Interviewer: The target is a DUF952 domain-containing protein from Paracholeplasma: MIIVNMPMALIDEQPLGISLLENNPFIHASTPELFHRVLPKLIDKTDLAIILIDETKLDSVVKYEDKNNNQLFYPHIYGPINRAAIVSIHPFVVKDGQWIPPERIASDFEF

The starting antibody Fv, numbered sequentially along each chain, is: VH: EVKLHQSGAELVNPGASVKISCKAPGYNFTFGSMEWVKQRPGHGLEWIGEILLRSRKTNYNEKFKDKATFTADTSSNTAYMQLSSLTSDDSAVYYCAKNVFQYWGQGTTVTVSS VL: DIELTQSPSSMYASLGERVTITCKASQDIDGDLNWFQQKPGKSPKTLIYHASKLMDGVPSRFSGSGSGQDYSLIISSLEFEDMGIYYCLQWFYLNSTFGGGTKLELK

Predicted starting complex, target first:
Amino acid sequence: MIIVNMPMALIDEQPLGISLLENNPFIHASTPELFHRVLPKLIDKTDLAIILIDETKLDSVVKYEDKNNNQLFYPHIYGPINRAAIVSIHPFVVKDGQWIPPERIASDFEF
Amino acid sequence: EVKLHQSGAELVNPGASVKISCKAPGYNFTFGSMEWVKQRPGHGLEWIGEILLRSRKTNYNEKFKDKATFTADTSSNTAYMQLSSLTSDDSAVYYCAKNVFQYWGQGTTVTVSS
Amino acid sequence: DIELTQSPSSMYASLGERVTITCKASQDIDGDLNWFQQKPGKSPKTLIYHASKLMDGVPSRFSGSGSGQDYSLIISSLEFEDMGIYYCLQWFYLNSTFGGGTKLELK
Repeated sequence: MIIVNMPMALIDEQPLGISLLENNPFIHASTPELFHRVLPKLIDKTDLAIILIDETKLDSVVKYEDKNNNQLFYPHIYGPINRAAIVSIHPFVVKDGQWIPPERIASDFEF
Repeated sequence: EVKLHQSGAELVNPGASVKISCKAPGYNFTFGSMEWVKQRPGHGLEWIGEILLRSRKTNYNEKFKDKATFTADTSSNTAYMQLSSLTSDDSAVYYCAKNVFQYWGQGTTVTVSS
Repeated sequence: DIELTQSPSSMYASLGERVTITCKASQDIDGDLNWFQQKPGKSPKTLIYHASKLMDGVPSRFSGSGSGQDYSLIISSLEFEDMGIYYCLQWFYLNSTFGGGTKLELK
């Protein structure tokens, strides 16, 4: 299970993520274990969606890469996201400076 | 207001071990990481390492890999650090912190008797 | 390991004075830097997260700025309760590192 964030306005793209690929060879993703490092970079952004993806169902290649040479390996999706790989799409909700996880995964961040 | 609660001060003999607890109240304990920090009297802060609370994967500062061991118990929302083979150099205040140092515990003083 | 050099190591300042503390990283850390305040006998308290984000409950006189290798903590108007030691920390790399600290004392 991997996590993609993107503007809510993009969730209806066909194929999904094509706009993100205009300026980058891959779509950035994270994992449940590393997402707490991504959250501070998202808190001030508005109208974001959080997309939960079963990477085993992606048509595009996923590479776990340390692009910054900082010993942190993040999943990178080299191509658009096929709809069959999407587990769920959620609005990114922040209250009092804290992310409010979707009710389905709130208690333990399960996928 | 998130507060981490650590176990009380320890006075121990050289060569012994000590286990420090750090309880994170509230929900989402398994979200993110628990970090551990050493501060000797009159010194700055020194990173010991982290445990990823969902997978229990541990990452240690090389200096401490033979000194510290991290564990966690999700049923009690508590992380632990065990320090082994204690010497006088291990006398310090030890802190836990959560989710890359967003929140800190109150500290646990460990004193290794001479 | 990434080194963080704080400047100054100590300073005296008057009430109401604007105070600037700097933290220089040995490599680019992409804004993954926190600022902490530690008062005597107390645990550290996070003031600034991710270079510029003010933690809830921290007075608005505190601010953070910077990018790349160069970061600053600013106190716009020093108050009595601001005495203590200030630390920076980078978390861009797996092995986090702290700066050496800046002791802030009232004149």

Where do they meet?

Designer: The site spans helical target residues from Pro32 to Lys41, a loop from Asn68 to Leu72, and a stretch including Trp99 and Phe109. Antibody residues always carry VH or VL here. All structures and binding effects are model predictions, and experiments might disagree.

Interviewer: How does VH Phe31Gln + VL Tyr93Arg change binding?

Designer: It severely erodes predicted binding. VH Phe31 lies against Phe35, His36, Leu39 and Trp99, and VL Tyr93 against Asn70, but the mutant cannot be placed reliably. Polar glutamine probably suits that largely hydrophobic patch poorly, though either swap could be responsible. The starting design remains the template.

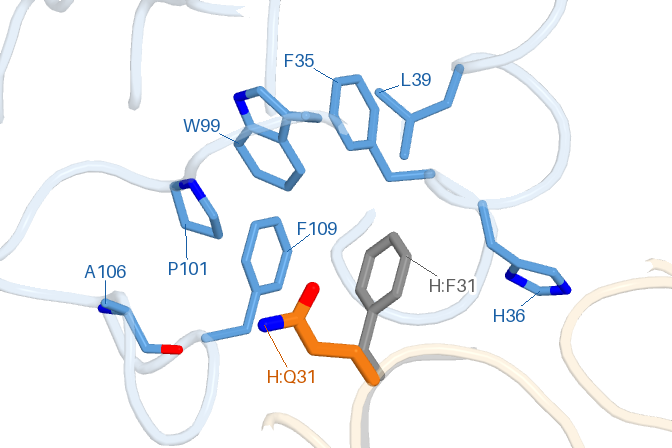
VH Phe31Gln laid onto the earlier pose near Phe35, His36, Leu39 and Trp99, with the old side chain gray, the new orange and target residues blue. Throughout, dashed lines are the polar contacts of just the one model drawn; only those that persist from model to model count as bonds in the text.

Interviewer: If VL Trp91Ile were the only difference, would binding remain the same?

Designer: No, it is predicted to decrease. The backbone hydrogen bond to Arg37 survives, but the tryptophan's packing against Arg37 and Pro40 disappears. Isoleucine seems too small to replace that broad ring.

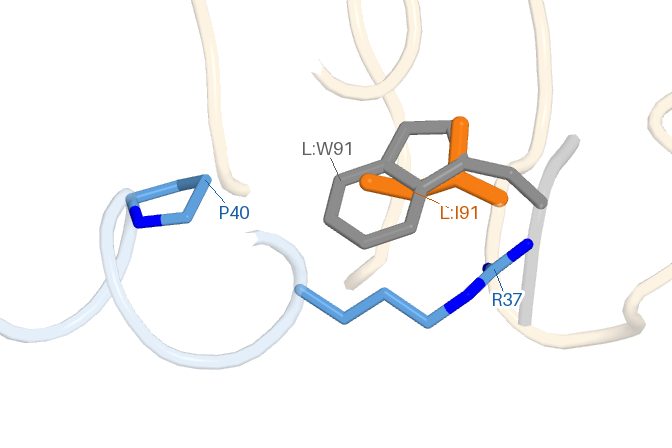
VL Trp91Ile beside Arg37 and Pro40.

Interviewer: Before I order VL Asp56Thr + VL Leu94Ile, does it hurt binding?

Designer: No, it is expected to help, and this mutant becomes the template. VL Thr56 hydrogen-bonds to the Asp96 backbone, which the aspartate only grazed, and removing a negative charge there may help too. VL Ile94 keeps leucine's backbone bond with Asn70 and its packing on Gln71 and Leu72. The VH Glu50 salt bridge to Arg37 is lost, and neither swap can be credited alone.

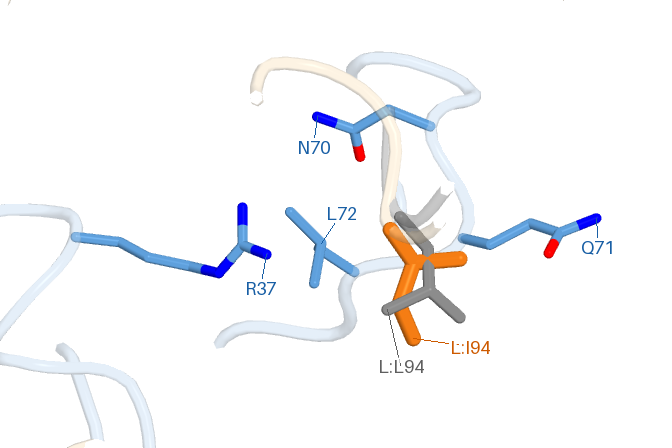
VL Leu94Ile among Arg37, Asn70, Gln71 and Leu72.

Interviewer: True or false: VH Asn28Val + VL Ile94Gln binds about as well as the template.

Designer: False; predicted binding is far worse. VH Val28 picks up Gln98, but VL Gln94 gives up the Asn70 bond and the packing on Gln71 and Leu72, and the pose moves. Losing a hydrophobic anchor on that loop is a plausible cause.

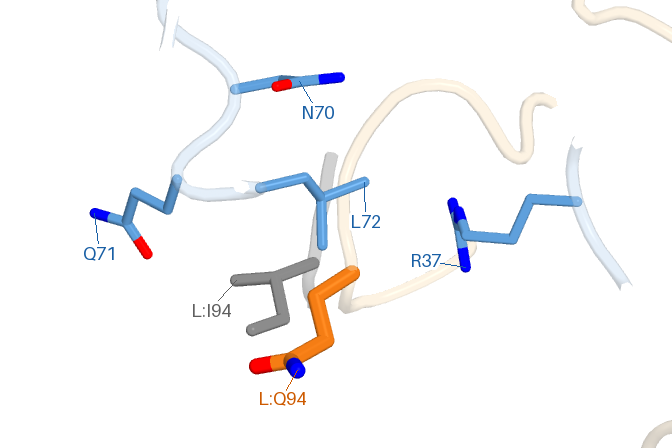
VL Ile94Gln near Asn70, Gln71 and Leu72.

Interviewer: What does VH Phe31Leu + VH Arg54Glu do to the bound state?

Designer: The modelled complex is destabilised. VH Leu31 keeps Trp99 and gains Pro32, but leaves Phe35, His36 and Leu39. VH Glu54 trades arginine's contacts with Pro32, Glu110 and Phe111 for a backbone bond to Glu33. Both the missing ring and a negative charge among acidic residues could contribute.

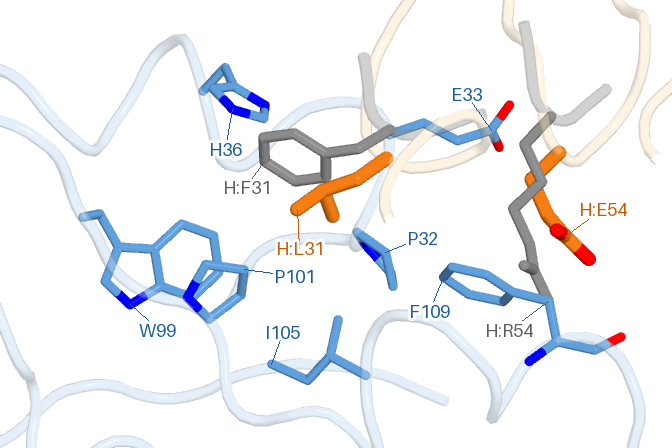
VH Phe31Leu + VH Arg54Glu near Pro32, Glu33, His36 and Trp99.

Interviewer: Briefly, how does VH Phe29Ile affect binding?

Designer: It weakens predicted binding. Neither side chain steadily touches the target, yet the pose changes and VH Phe31 slips off Phe35 and His36. I infer that VH Phe29 supports the shape of its loop.

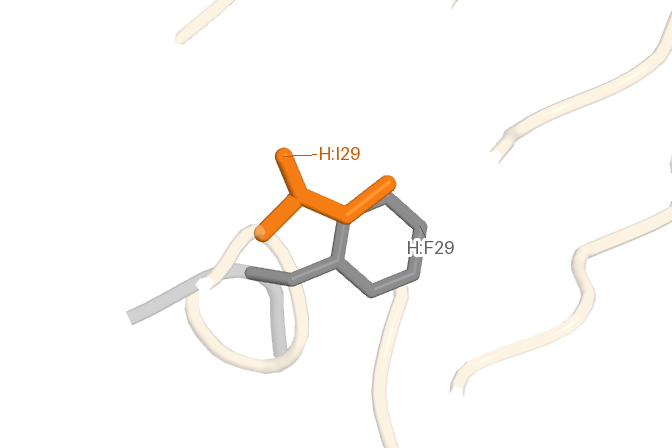
VH Phe29Ile, with the old binder laid onto the new pose and no target residue close enough to draw.

Interviewer: With VL Tyr93His alone, would binding stay the same?

Designer: No, it is predicted to increase, so this is the new template. Histidine keeps the packing on Asn70 and Gln71 while dropping tyrosine's hydrogen bond to Gln71. A smaller ring may fit this polar loop better, but the contacts don't explain the gain.

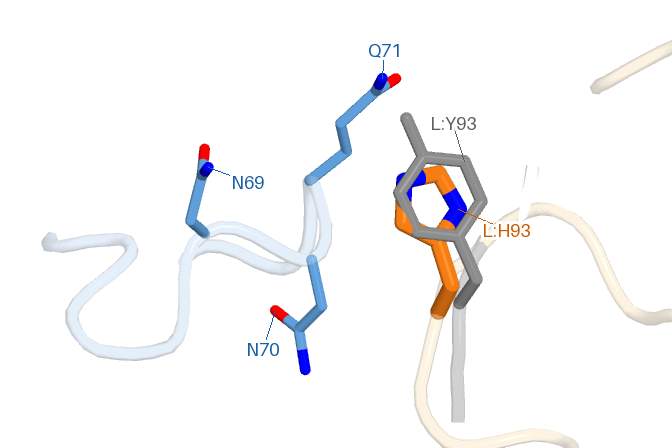
VL Tyr93His beside Asn69, Asn70 and Gln71.

Interviewer: Would ordering VH Asn28Gly + VL Asp32Glu cost me binding?

Designer: Yes, predicted binding suffers. VL Glu32 keeps the salt bridge to Lys41 and adds packing. VH Gly28 loses faint contact with Ala106 and Phe109, and the VH Ser55 bond to Glu33 goes. Glycine might loosen the loop, or glutamate might be too long; the pair leaves that open.

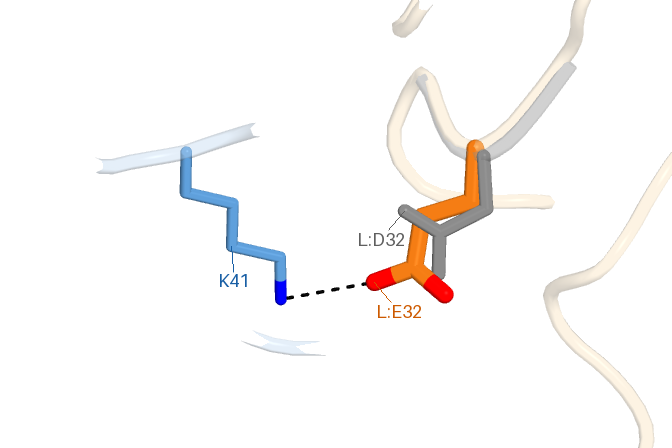
VL Asp32Glu facing Lys41.

Interviewer: Claim: VH Gln102Ile + VL Ser52Asp binds about like the template. True?

Designer: False; it is predicted to bind better, and both swaps enter the template. VH Gln102 only brushes Pro40, and neither new residue makes lasting target contact, so the interface offers no clear reason.

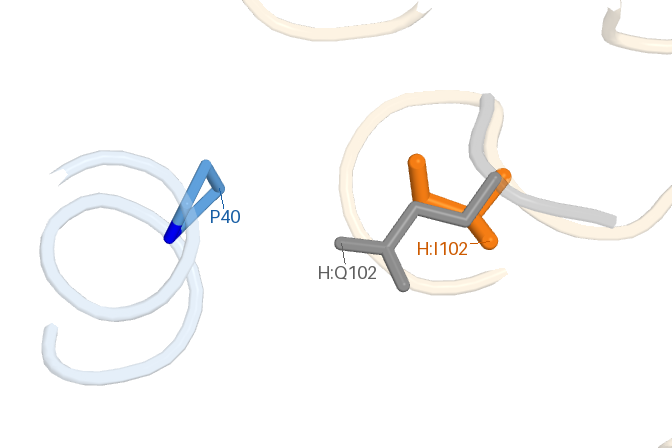
VH Gln102Ile near Pro40.

Interviewer: How would you characterise the bound state with VH Thr30Ile + VL Ile94Tyr?

Designer: It is strongly destabilised in the model. VH Ile30 packs on Phe109 but cannot make threonine's hydrogen bond to its backbone. VL Tyr94 packs on and hydrogen-bonds to Gln71, yet loses Leu72 and the Asn70 backbone bond. The ring may be too bulky, although both swaps remove something.

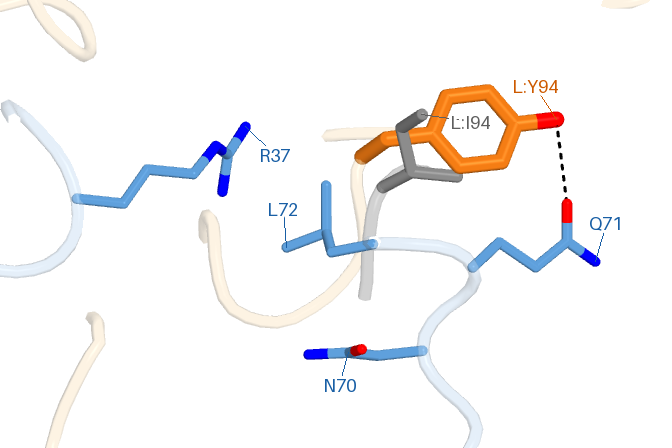
VL Ile94Tyr near Asn70, Gln71 and Leu72.

Interviewer: How does VH Gly32Ile + VH Ser33Gly change binding?

Designer: It erodes predicted binding. VH Ile32 finds no stable contact, and VH Gly33 loses serine's hydrogen bond and packing with His36. Neighbouring VH Phe31 also leaves His36 and Leu39, suggesting the loop is disturbed.

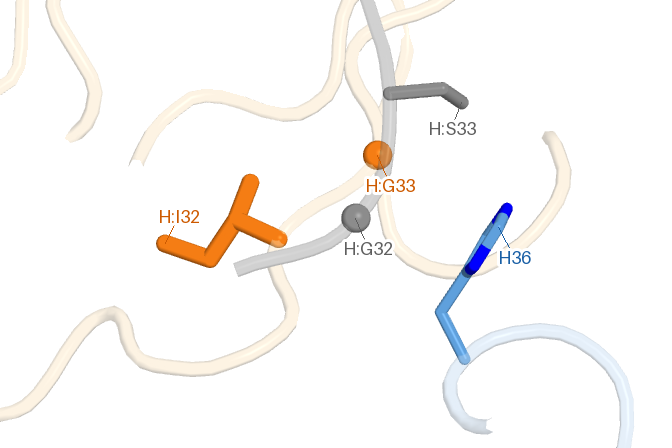
VH Ser33Gly + VH Gly32Ile beside His36.

Interviewer: Would binding remain the same with VH Tyr27Asn + VH Arg54Met?

Designer: Yes, roughly, by prediction, so the template stays. VH Asn27 merely skims Glu110. VH Met54 loses the bond to the Asp108 backbone but keeps Pro32 and Phe109 and adds Glu33. A long side chain seems to serve here without a positive charge.

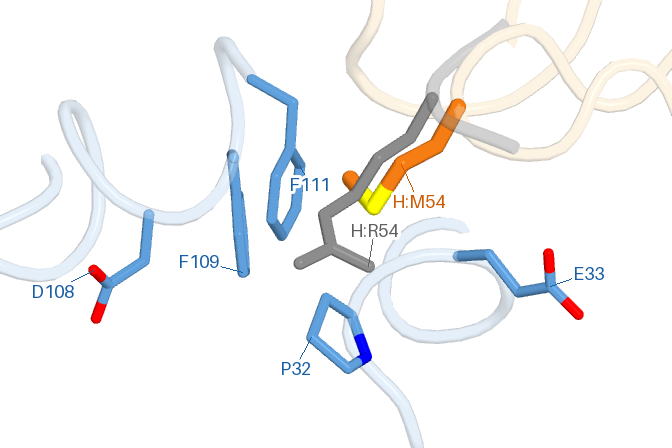
VH Arg54Met among Pro32, Glu33, Asp108 and Phe109.

Interviewer: Before VH Ser33Thr goes on the order sheet, does it hurt?

Designer: No, it is computed to be essentially neutral and isn't carried forward. Threonine still packs on His36 without serine's hydrogen bond, so that bond appears dispensable when packing remains.

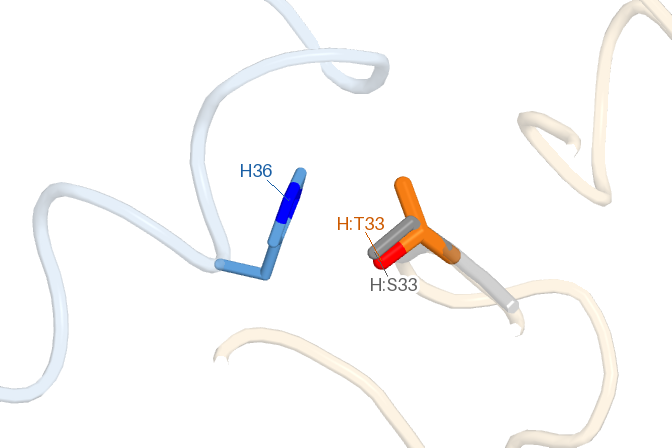
VH Ser33Thr beside His36.

Interviewer: True or false: VH Ser55Leu and the template bind about equally.

Designer: True, as modelled, and serine stays. Leucine replaces the hydrogen bond to Glu33 with packing. VH Leu52 loses Glu33 while VH Glu50 regains its Arg37 salt bridge, so the changes may cancel.

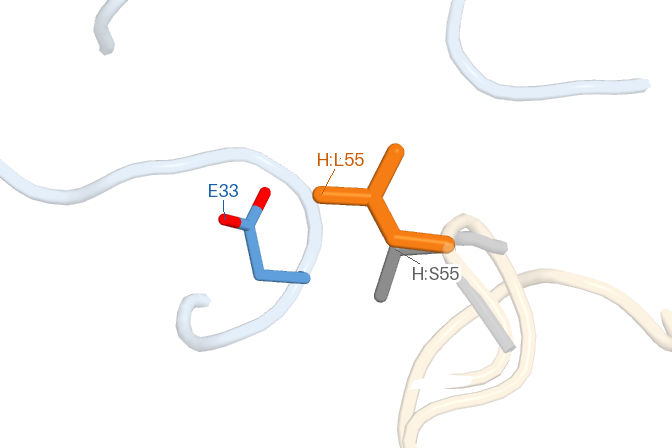
VH Ser55Leu beside Glu33.

Interviewer: What is the impact of VL Phe92Tyr + VL Ile94Val on the bound state?

Designer: Its predicted stability is about unchanged, and the template stands. VL Tyr92 keeps the packing on Asn68 and Asn70, VL Val94 that on Gln71 and Leu72, and both retain their backbone bonds to Asn70. Similar shapes apparently do the same job.

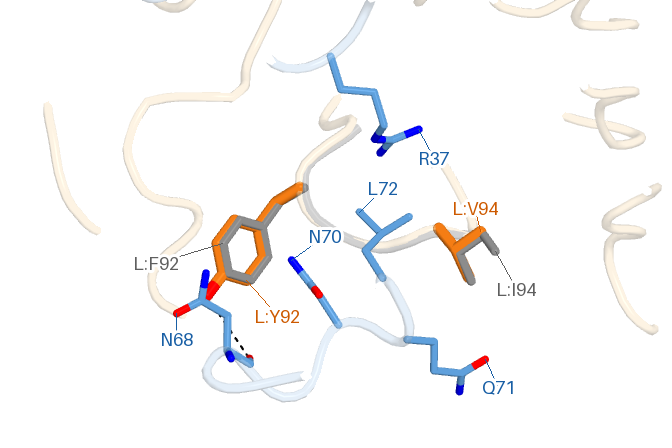
VL Phe92Tyr + VL Ile94Val along Asn68, Asn70, Gln71 and Leu72.

Interviewer: Which design is best overall?

Designer: The one carrying VH Gln102Ile + VL Ser52Asp + VL Asp56Thr + VL Tyr93His + VL Leu94Ile, predicted to bind far better than the start: VH: EVKLHQSGAELVNPGASVKISCKAPGYNFTFGSMEWVKQRPGHGLEWIGEILLRSRKTNYNEKFKDKATFTADTSSNTAYMQLSSLTSDDSAVYYCAKNVFIYWGQGTTVTVSS VL: DIELTQSPSSMYASLGERVTITCKASQDIDGDLNWFQQKPGKSPKTLIYHADKLMTGVPSRFSGSGSGQDYSLIISSLEFEDMGIYYCLQWFHINSTFGGGTKLELK

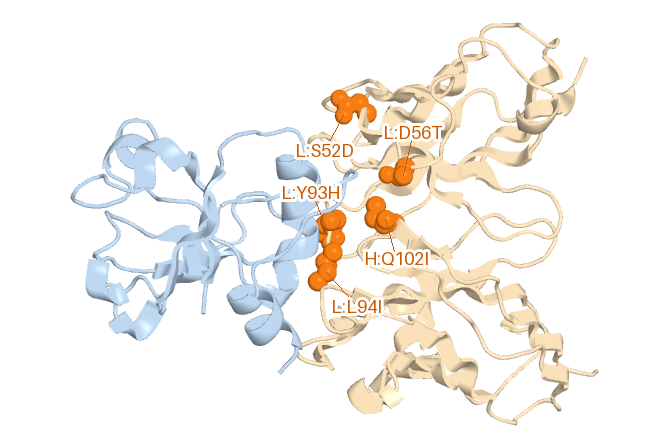
The whole final complex, target pale blue and binder pale orange, with side chains that differ from the start as orange spheres.

Interviewer: What does this target want from a binder?

Designer: The predictions favor large aromatics on the helical face: VH Phe31 against Phe35, His36, Leu39 and Trp99, and VL Trp91 against Arg37 and Pro40, with VH Phe29 as likely support. Along Asn68 to Leu72, they favor an aromatic at VL 92, histidine at VL 93 and a branched aliphatic at VL 94, preserving the backbone bonds to Asn70. The best design also pairs VL Asp32 with Lys41, VL Lys53 with Asp44, and VH Thr30 with the Phe109 backbone.

There is latitude for serine or threonine at VH 33, arginine or methionine at VH 54, and serine or leucine at VH 55. The predictions argue against shrinking VH Phe29 or VL Trp91. Less certainly, since these swaps come in pairs, they argue against replacing VH Phe31, or putting glutamate at VH 54 or glutamine or tyrosine at VL 94.